Minibinder mutations against a Nocardia DUF1902 domain-containing protein

Target sequence: MRFLVKVHCCGAKWLVRVPAFGVSRVVADKQLIEETAREMIAACGAAPAVFEVELDVGRYIDTREAPLVDAARSAEPG

Starting binder: NEEEEEEELEDLTILTEFLTHLYEQQGMPPEKAFRIMMRGLRKYSPKMIEIFYRRLYRKNPELLKELLKVRKKAAQQ

Co-folded model of the target and the binder:
Amino acid sequence: MRFLVKVHCCGAKWLVRVPAFGVSRVVADKQLIEETAREMIAACGAAPAVFEVELDVGRYIDTREAPLVDAARSAEPG
Amino acid sequence: NEEEEEEELEDLTILTEFLTHLYEQQGMPPEKAFRIMMRGLRKYSPKMIEIFYRRLYRKNPELLKELLKVRKKAAQQ
Repeated sequence: MRFLVKVHCCGAKWLVRVPAFGVSRVVADKQLIEETAREMIAACGAAPAVFEVELDVGRYIDTREAPLVDAARSAEPG
Repeated sequence: NEEEEEEELEDLTILTEFLTHLYEQQGMPPEKAFRIMMRGLRKYSPKMIEIFYRRLYRKNPELLKELLKVRKKAAQQ
């Protein structure tokens, strides 16, 4: 069984969504995404003992307080 | 157009789920959740922001109530 996991960068954190079960969670570290997704799926009680996850990095939401230096603006001598 | 609107509606869903988890599962104070919400909404039209509030109310009315209290308090300063 393969489960789709949608992943979104939200400022300094990451939203992890599992559409098949309608659950989501926020993690602070990109390296925790797959482990967290597996925990979310296993916790739903209907998941098989063995399954795979497919991570789909999608749209992001900028929630950071101050914009970073714009790369186009930094190169603007042209 | 319909494709741009659909993409923006997905953004609003992402922001709603993000805020809900921070508030309910991580114990984020409503004042901080309000600031995150305002930053996340800053590039959307008033029409899309209104849709966001209606959807948040449907999904998590208690979070919206707390955010509106913070908004009212900020407006009184």

Nothing here is measured: every structure and every effect on binding is a computed prediction.

Design 1. Against the target, D11P/I14G/F18S is predicted to perform far worse than the parent, the best design so far. In the parent, Asp11 forms a salt bridge with target Arg59, Ile14 rests against target His8, Leu15, Arg59 and Ile61, and Phe18 covers target Cys10, Lys13 and Val26. The variant cannot be placed reliably. It probably suffers both from losing these side chains and from having proline and glycine in helix 1.

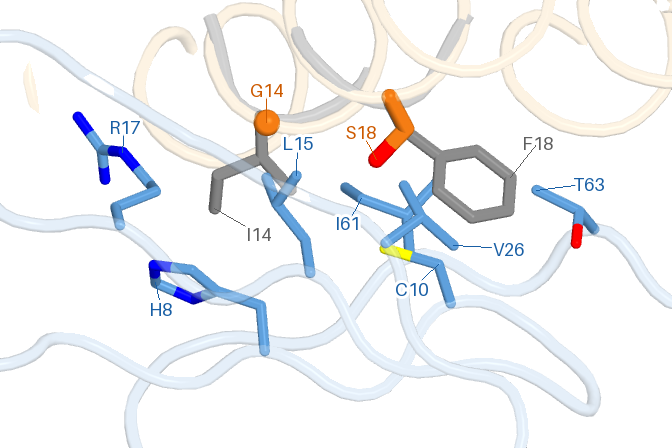
F18S and I14G laid onto the parent's pose, with old side chains gray, new ones orange, and target residues including His8, Leu15 and Val26 blue. Only one of the repeated predictions is pictured each time, with dashes for its possible hydrogen bonds; a bond that most other predictions lack is treated as absent in the text.

Design 2. Mutation: E10A/L22I | predicted binding: greatly weakened relative to the parent. Binder Glu10 ordinarily lies against target Arg59, and binder Leu22 against target Val26. No dependable binding mode emerges for the variant, so the contacts cannot say whether shortening one side chain or rebranching the other is responsible.

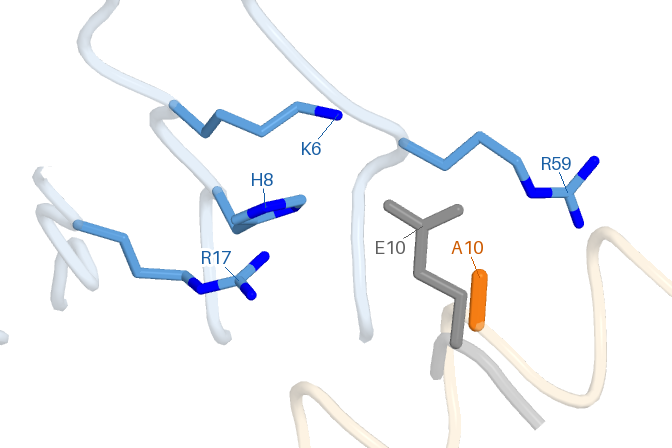
E10A beside target Lys6, His8, Arg17 and Arg59.

Design 3. Should the binder carry H21T/R39Q, its affinity is predicted to rise sharply. Thr21 keeps His21's contacts with target Arg25 and Val26 but not its backbone hydrogen bond. On helix 2, Gln39 gives up Arg39's salt bridge to target Glu65 and lies along target Thr63 through Ala66. The binder shifts, bringing its Glu17 to target Ser24 and its Phe18 to target Thr63. Smaller side chains may allow a closer fit, though neither mutation can be credited alone. This design becomes the parent.

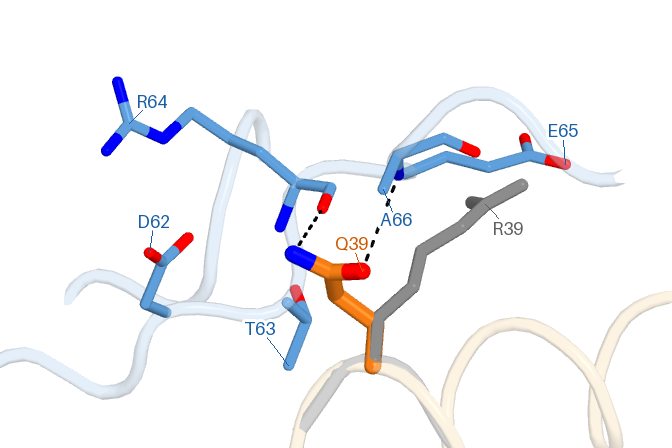
R39Q along target Asp62 through Ala66, with the old binder laid onto the new pose.

Design 4. Against the target, E7Q/L15T is modelled as worse than the parent. Binder Gln7 leans on target Arg59 as Glu7 does, but replacing binder Leu15 with threonine leaves only a graze against target Ile61. Reduced hydrophobic cover there is a plausible cost.

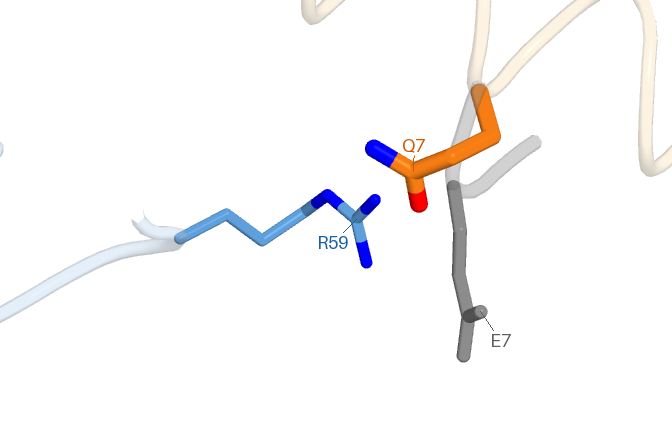
E7Q next to target Arg59.

Design 5. Mutation: Q25D/I36Q | predicted binding: weakened relative to the parent. Binder Gln25 hydrogen-bonds to the backbone of target Ser24, which the shorter aspartate hardly reaches. Gln36 meets target Glu65, abandoning Ile36's contact with target Thr63. Either loss could matter.

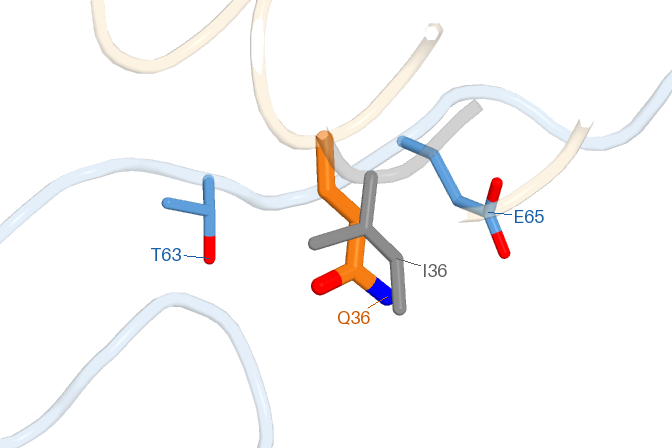
I36Q with target Thr63 and Glu65.

Design 6. Should the binder carry E17M/K43D/K73A, its affinity is expected to fall. Binder Glu17 touches target Leu15 and Arg17 and hydrogen-bonds to target Ser24, whereas methionine retains only the Arg17 contact. K43D removes a faint contact with target Asp62, and binder position 73 stays off the interface. The lost polar anchor at 17 seems the likeliest cause.

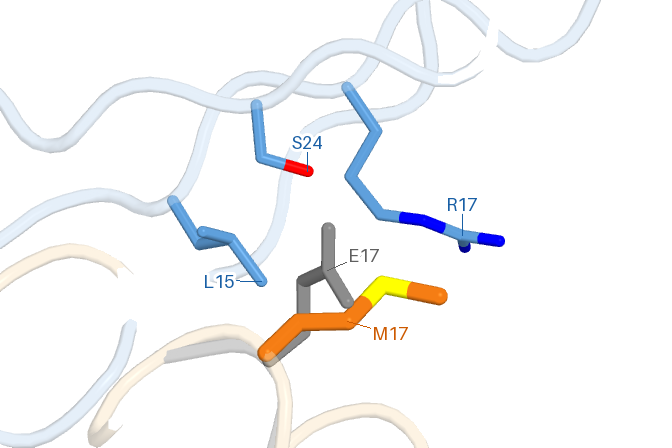
E17M facing target Leu15, Arg17 and Ser24.

Design 7. Against the target, E17R/Q25V/E31L is predicted to do worse than the parent. The binder's new arginine sits close to target Arg17, where like charges probably repel. Both hydrogen bonds to target Ser24, from binder positions 17 and 25, disappear, and Val25 settles against target Arg25 instead. Binder position 31 makes no lasting contact before or after.

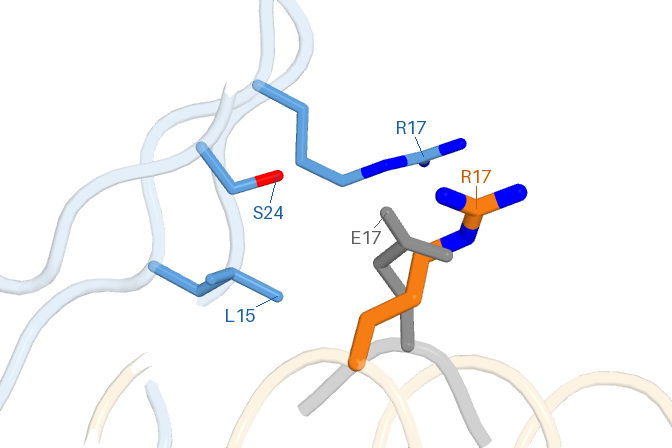
E17R facing target Leu15, Arg17 and Ser24.

Design 8. Mutation: D11E/E31L/I36S | predicted binding: greatly weakened relative to the parent. Glu11 preserves the salt bridge to target Arg59, Leu31 stays clear of the target, and Ser36 loses the contact with target Thr63. The binder moves, and its Gln25 and Gln26 release their hydrogen bonds to the target backbone. A longer acid at 11 or less bulk at 36 might drive that movement.

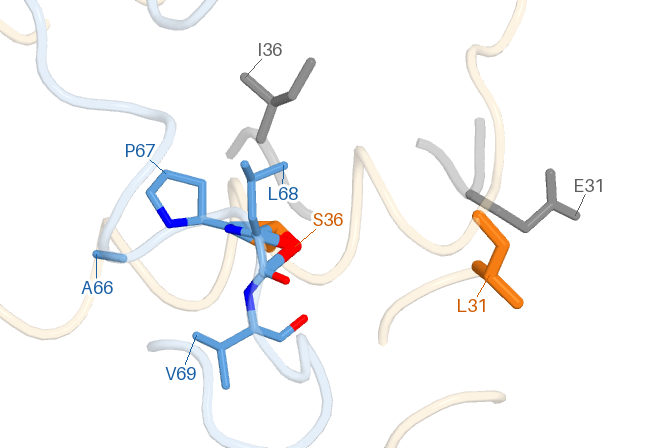
I36S and E31L with target Ala66 through Val69, the old binder laid onto the new pose.

Design 9. With E7Y/E10A/I14F, the binder's affinity is predicted to fall steeply. Tyr7 still touches target Arg59, but Ala10 no longer does. Where Ile14 fits against target His8 and Ile61, Phe14 leaves Ile61 and spreads over target Lys6, His8, Leu15 and Arg17. The pose changes, suggesting that the ring may displace the helix.

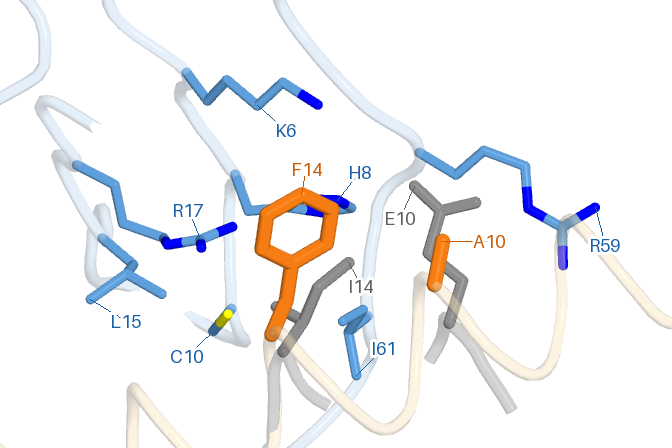
I14F and E10A among target residues including His8, Arg17, Arg59 and Ile61.

Design 10. Against the target, I14Y/K73S is computed to fare far worse than the parent. Tyr14 keeps target His8 and Ile61 and adds target Arg17, which binder Glu17 ceases to touch. Since binder position 73 remains off the interface, the likely problem is a bulky ring crowding the space around target Arg17.

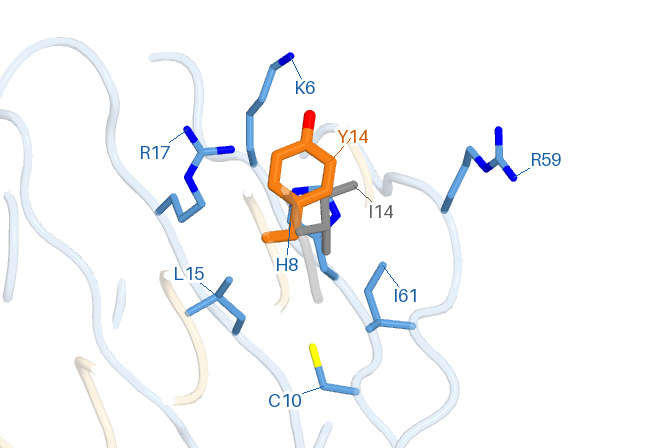
I14Y among target residues including His8, Arg17 and Ile61.

Design 11. Mutation: E7Q/I14Y | predicted binding: much weaker than the parent's. Gln7 holds its contact with target Arg59, while Tyr14 again reaches target His8, Arg17 and Ile61. The binder repositions, and helix 2 loses touch with target Ala66 and Leu68. The same large drop with a different partner mutation points to the tyrosine.

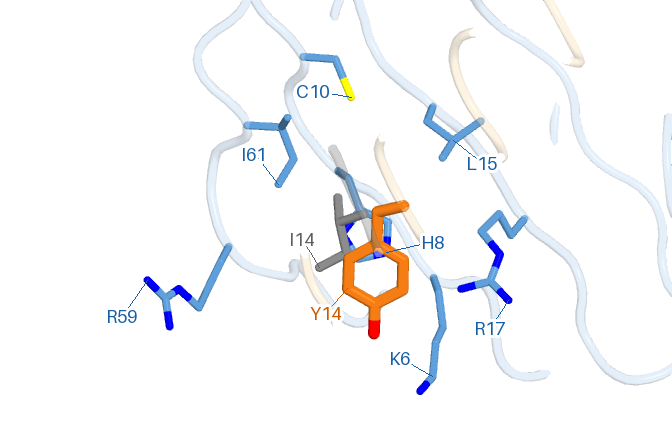
I14Y with target residues including His8, Arg17, Arg59 and Ile61.

Design 12. Should the binder carry F18L/Q26M, its modelled affinity drops sharply. Phe18 spans target Cys10, Lys13, Leu15, Val26 and Thr63, of which leucine reaches only Cys10 and Leu15. Met26 touches target Val26 but cannot reproduce Gln26's hydrogen bond to its backbone. Both the broad ring and the amide probably contribute.

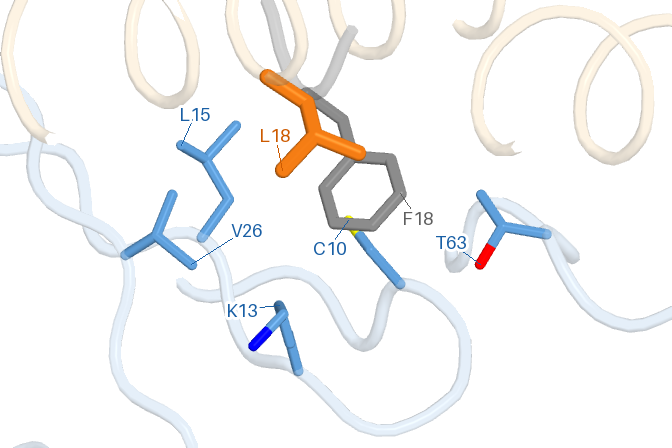
F18L amid target Cys10, Lys13, Leu15, Val26 and Thr63.

Design 13. Against the target, Q26R/E31K/R35V is predicted to perform worse than the parent. Arg26 loses the hydrogen bond to target Val26, and Lys31 finds no partner. Val35 still touches target Glu65 but lacks Arg35's salt bridge to it and contact with target Leu68. Binder Gln25 switches its backbone hydrogen bond from target Ser24 to Val26, apparently without making up these losses.

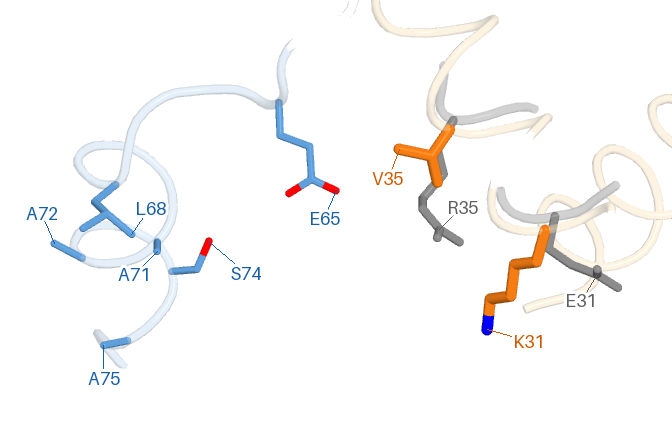
R35V and E31K with target residues including Glu65 and Leu68.

Design 14. Mutation: E7Q/F18K/Q77R | predicted binding: greatly weakened relative to the parent. The complex is too uncertain to read new contacts from. In the parent, Glu7 touches target Arg59 and the terminal Gln77 is free of the target. The strongest suspect is the charged lysine replacing Phe18 on the largely nonpolar patch around target Cys10, Leu15 and Val26.

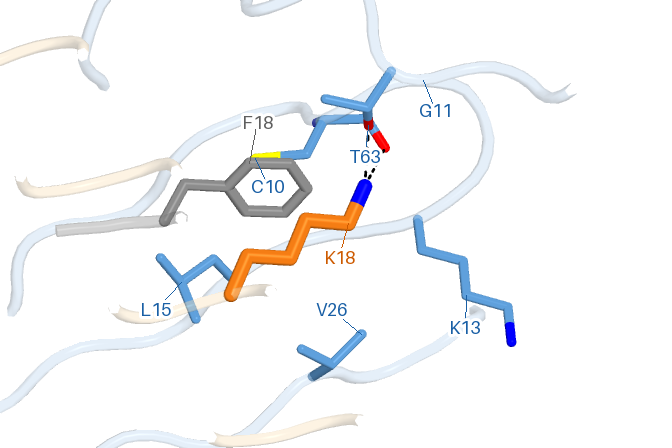
F18K with target residues including Cys10, Lys13, Leu15 and Val26.

Design 15. Should the binder carry Q25E/R42K, its affinity is expected to decline. Glu25 lacks glutamine's hydrogen-bond donor and only skims target Ser24. Lys42 keeps the positive charge but loses Arg42's salt bridge to target Asp62, perhaps for lack of reach. Each conservative mutation thus removes a polar link.

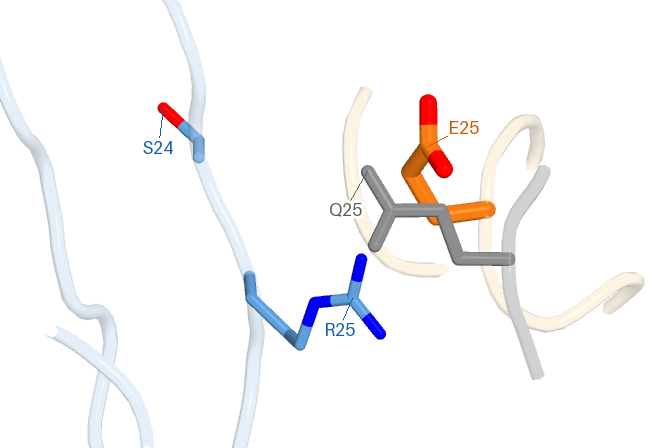
Q25E beside target Ser24 and Arg25.

Design 16. Against the target, T21H/Q39N is modelled as worse than the parent. His21 trades the contact with target Arg25 for a backbone hydrogen bond to target Ser24. Asn39 bonds to the backbone of target Thr63 but no longer reaches target Glu65 or Ala66. Binder Glu17 also loses packing against target Arg17 and Ser24, as does Phe18 against target Leu15, which may outweigh the new bonds.

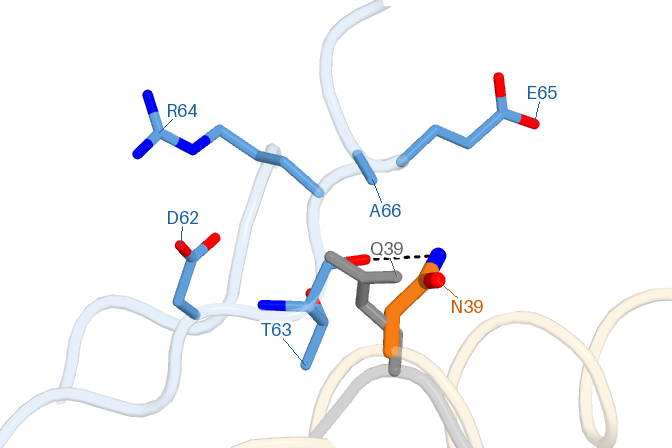
Q39N along target Asp62 through Ala66.

Design 17. Mutation: T21V/K32R/E62R | predicted binding: improved relative to the parent. Val21 keeps threonine's contacts with target Arg25 and Val26 and adds target Ser24. Binder positions 32 and 62 have no persistent target contact in either form. Exchanging a hydroxyl for a methyl plausibly suits this strand surface, although the arginines could act indirectly. All three mutations pass into the new parent.

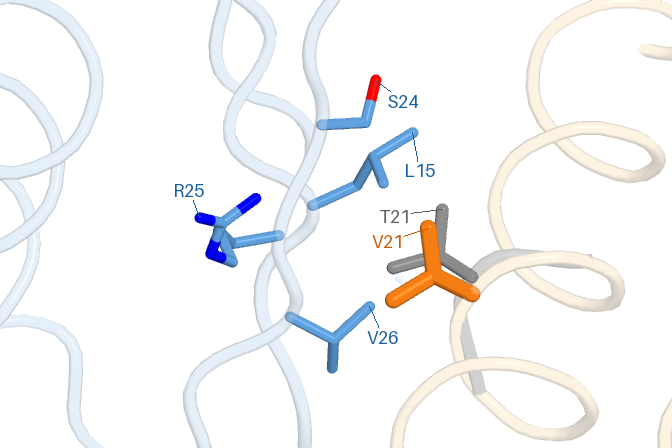
T21V against target Leu15, Ser24, Arg25 and Val26.

Design 18. With D11N/E17G, the binder's affinity is predicted to fall far below the parent's. Asn11 still touches target Ile61 but loses the salt bridge to target Arg59. Gly17 gives up both the salt bridge to target Arg17 and the hydrogen bond to target Ser24. Removing these acids probably accounts for much of the drop, and glycine may also loosen the helix.

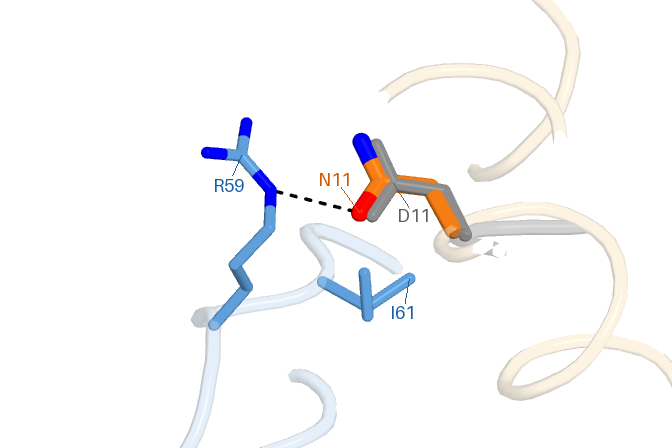
D11N beside target Arg59 and Ile61.

Design 19. Against the target, I14D/V21I is predicted to perform far worse than the parent. Asp14 turns isoleucine's packing into a hydrogen bond with target His8 and a salt bridge with target Arg17, while Ile21 touches the same residues as valine. Elsewhere, binder Leu15, Leu22 and Gln25 lose their respective links to target Ile61, Val26 and Ser24. Burying a charge at 14 may cost more than its bonds repay, or extra bulk at 21 may lift the helix.

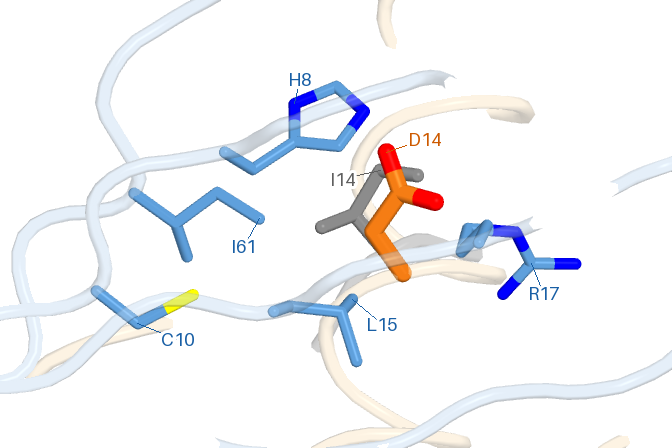
I14D among target His8, Cys10, Leu15, Arg17 and Ile61.

The best design overall is design 17, which differs from the start by H21V/K32R/R39Q/E62R. It is predicted to bind far better than the starting binder, through a confidently modelled interface.

Final binder: NEEEEEEELEDLTILTEFLTVLYEQQGMPPERAFRIMMQGLRKYSPKMIEIFYRRLYRKNPRLLKELLKVRKKAAQQ

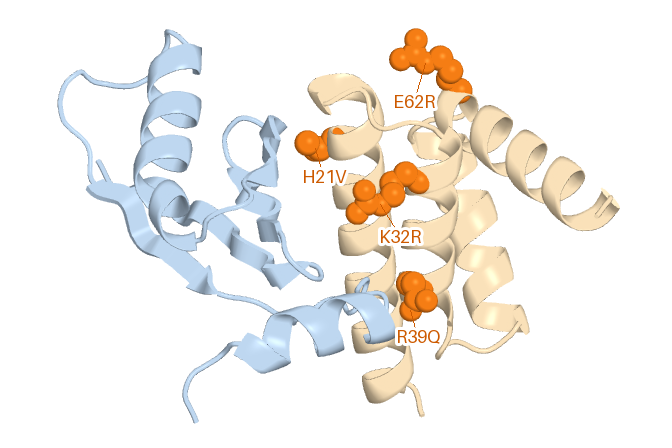
The final complex, with the target pale blue, the binder pale orange and the side chains that differ from the start as orange spheres.

Against this target, the predictions favor a hydrophobic stripe of well-sized side chains along binder helix 1. Ile14 and Leu15 of the binder cover target Ile61, Phe18 spans the patch around target Cys10, Leu15 and Val26, and Leu22 adds to the cover on Val26. Binder position 21 does best with a compact branched residue, valine in the best design, against target Ser24 through Val26.

Around that stripe, they favor acids at binder positions 7, 11 and 17, facing target Arg59 and Arg17, and glutamines at 25 and 26 to hydrogen-bond with the target backbone. On helix 2, Ile36 and Gln39 lie along the target loop around Thr63, while Arg35 and Arg42 pair with target Glu65 and Asp62.

The predictions disfavor aromatic or charged residues at binder position 14, losing the ring at 18, removing the acids at 11 and 17, and proline or glycine within helix 1. New hydrogen bonds do not appear to repay disturbed packing. Because every design combines mutations, these preferences for individual positions remain inferences.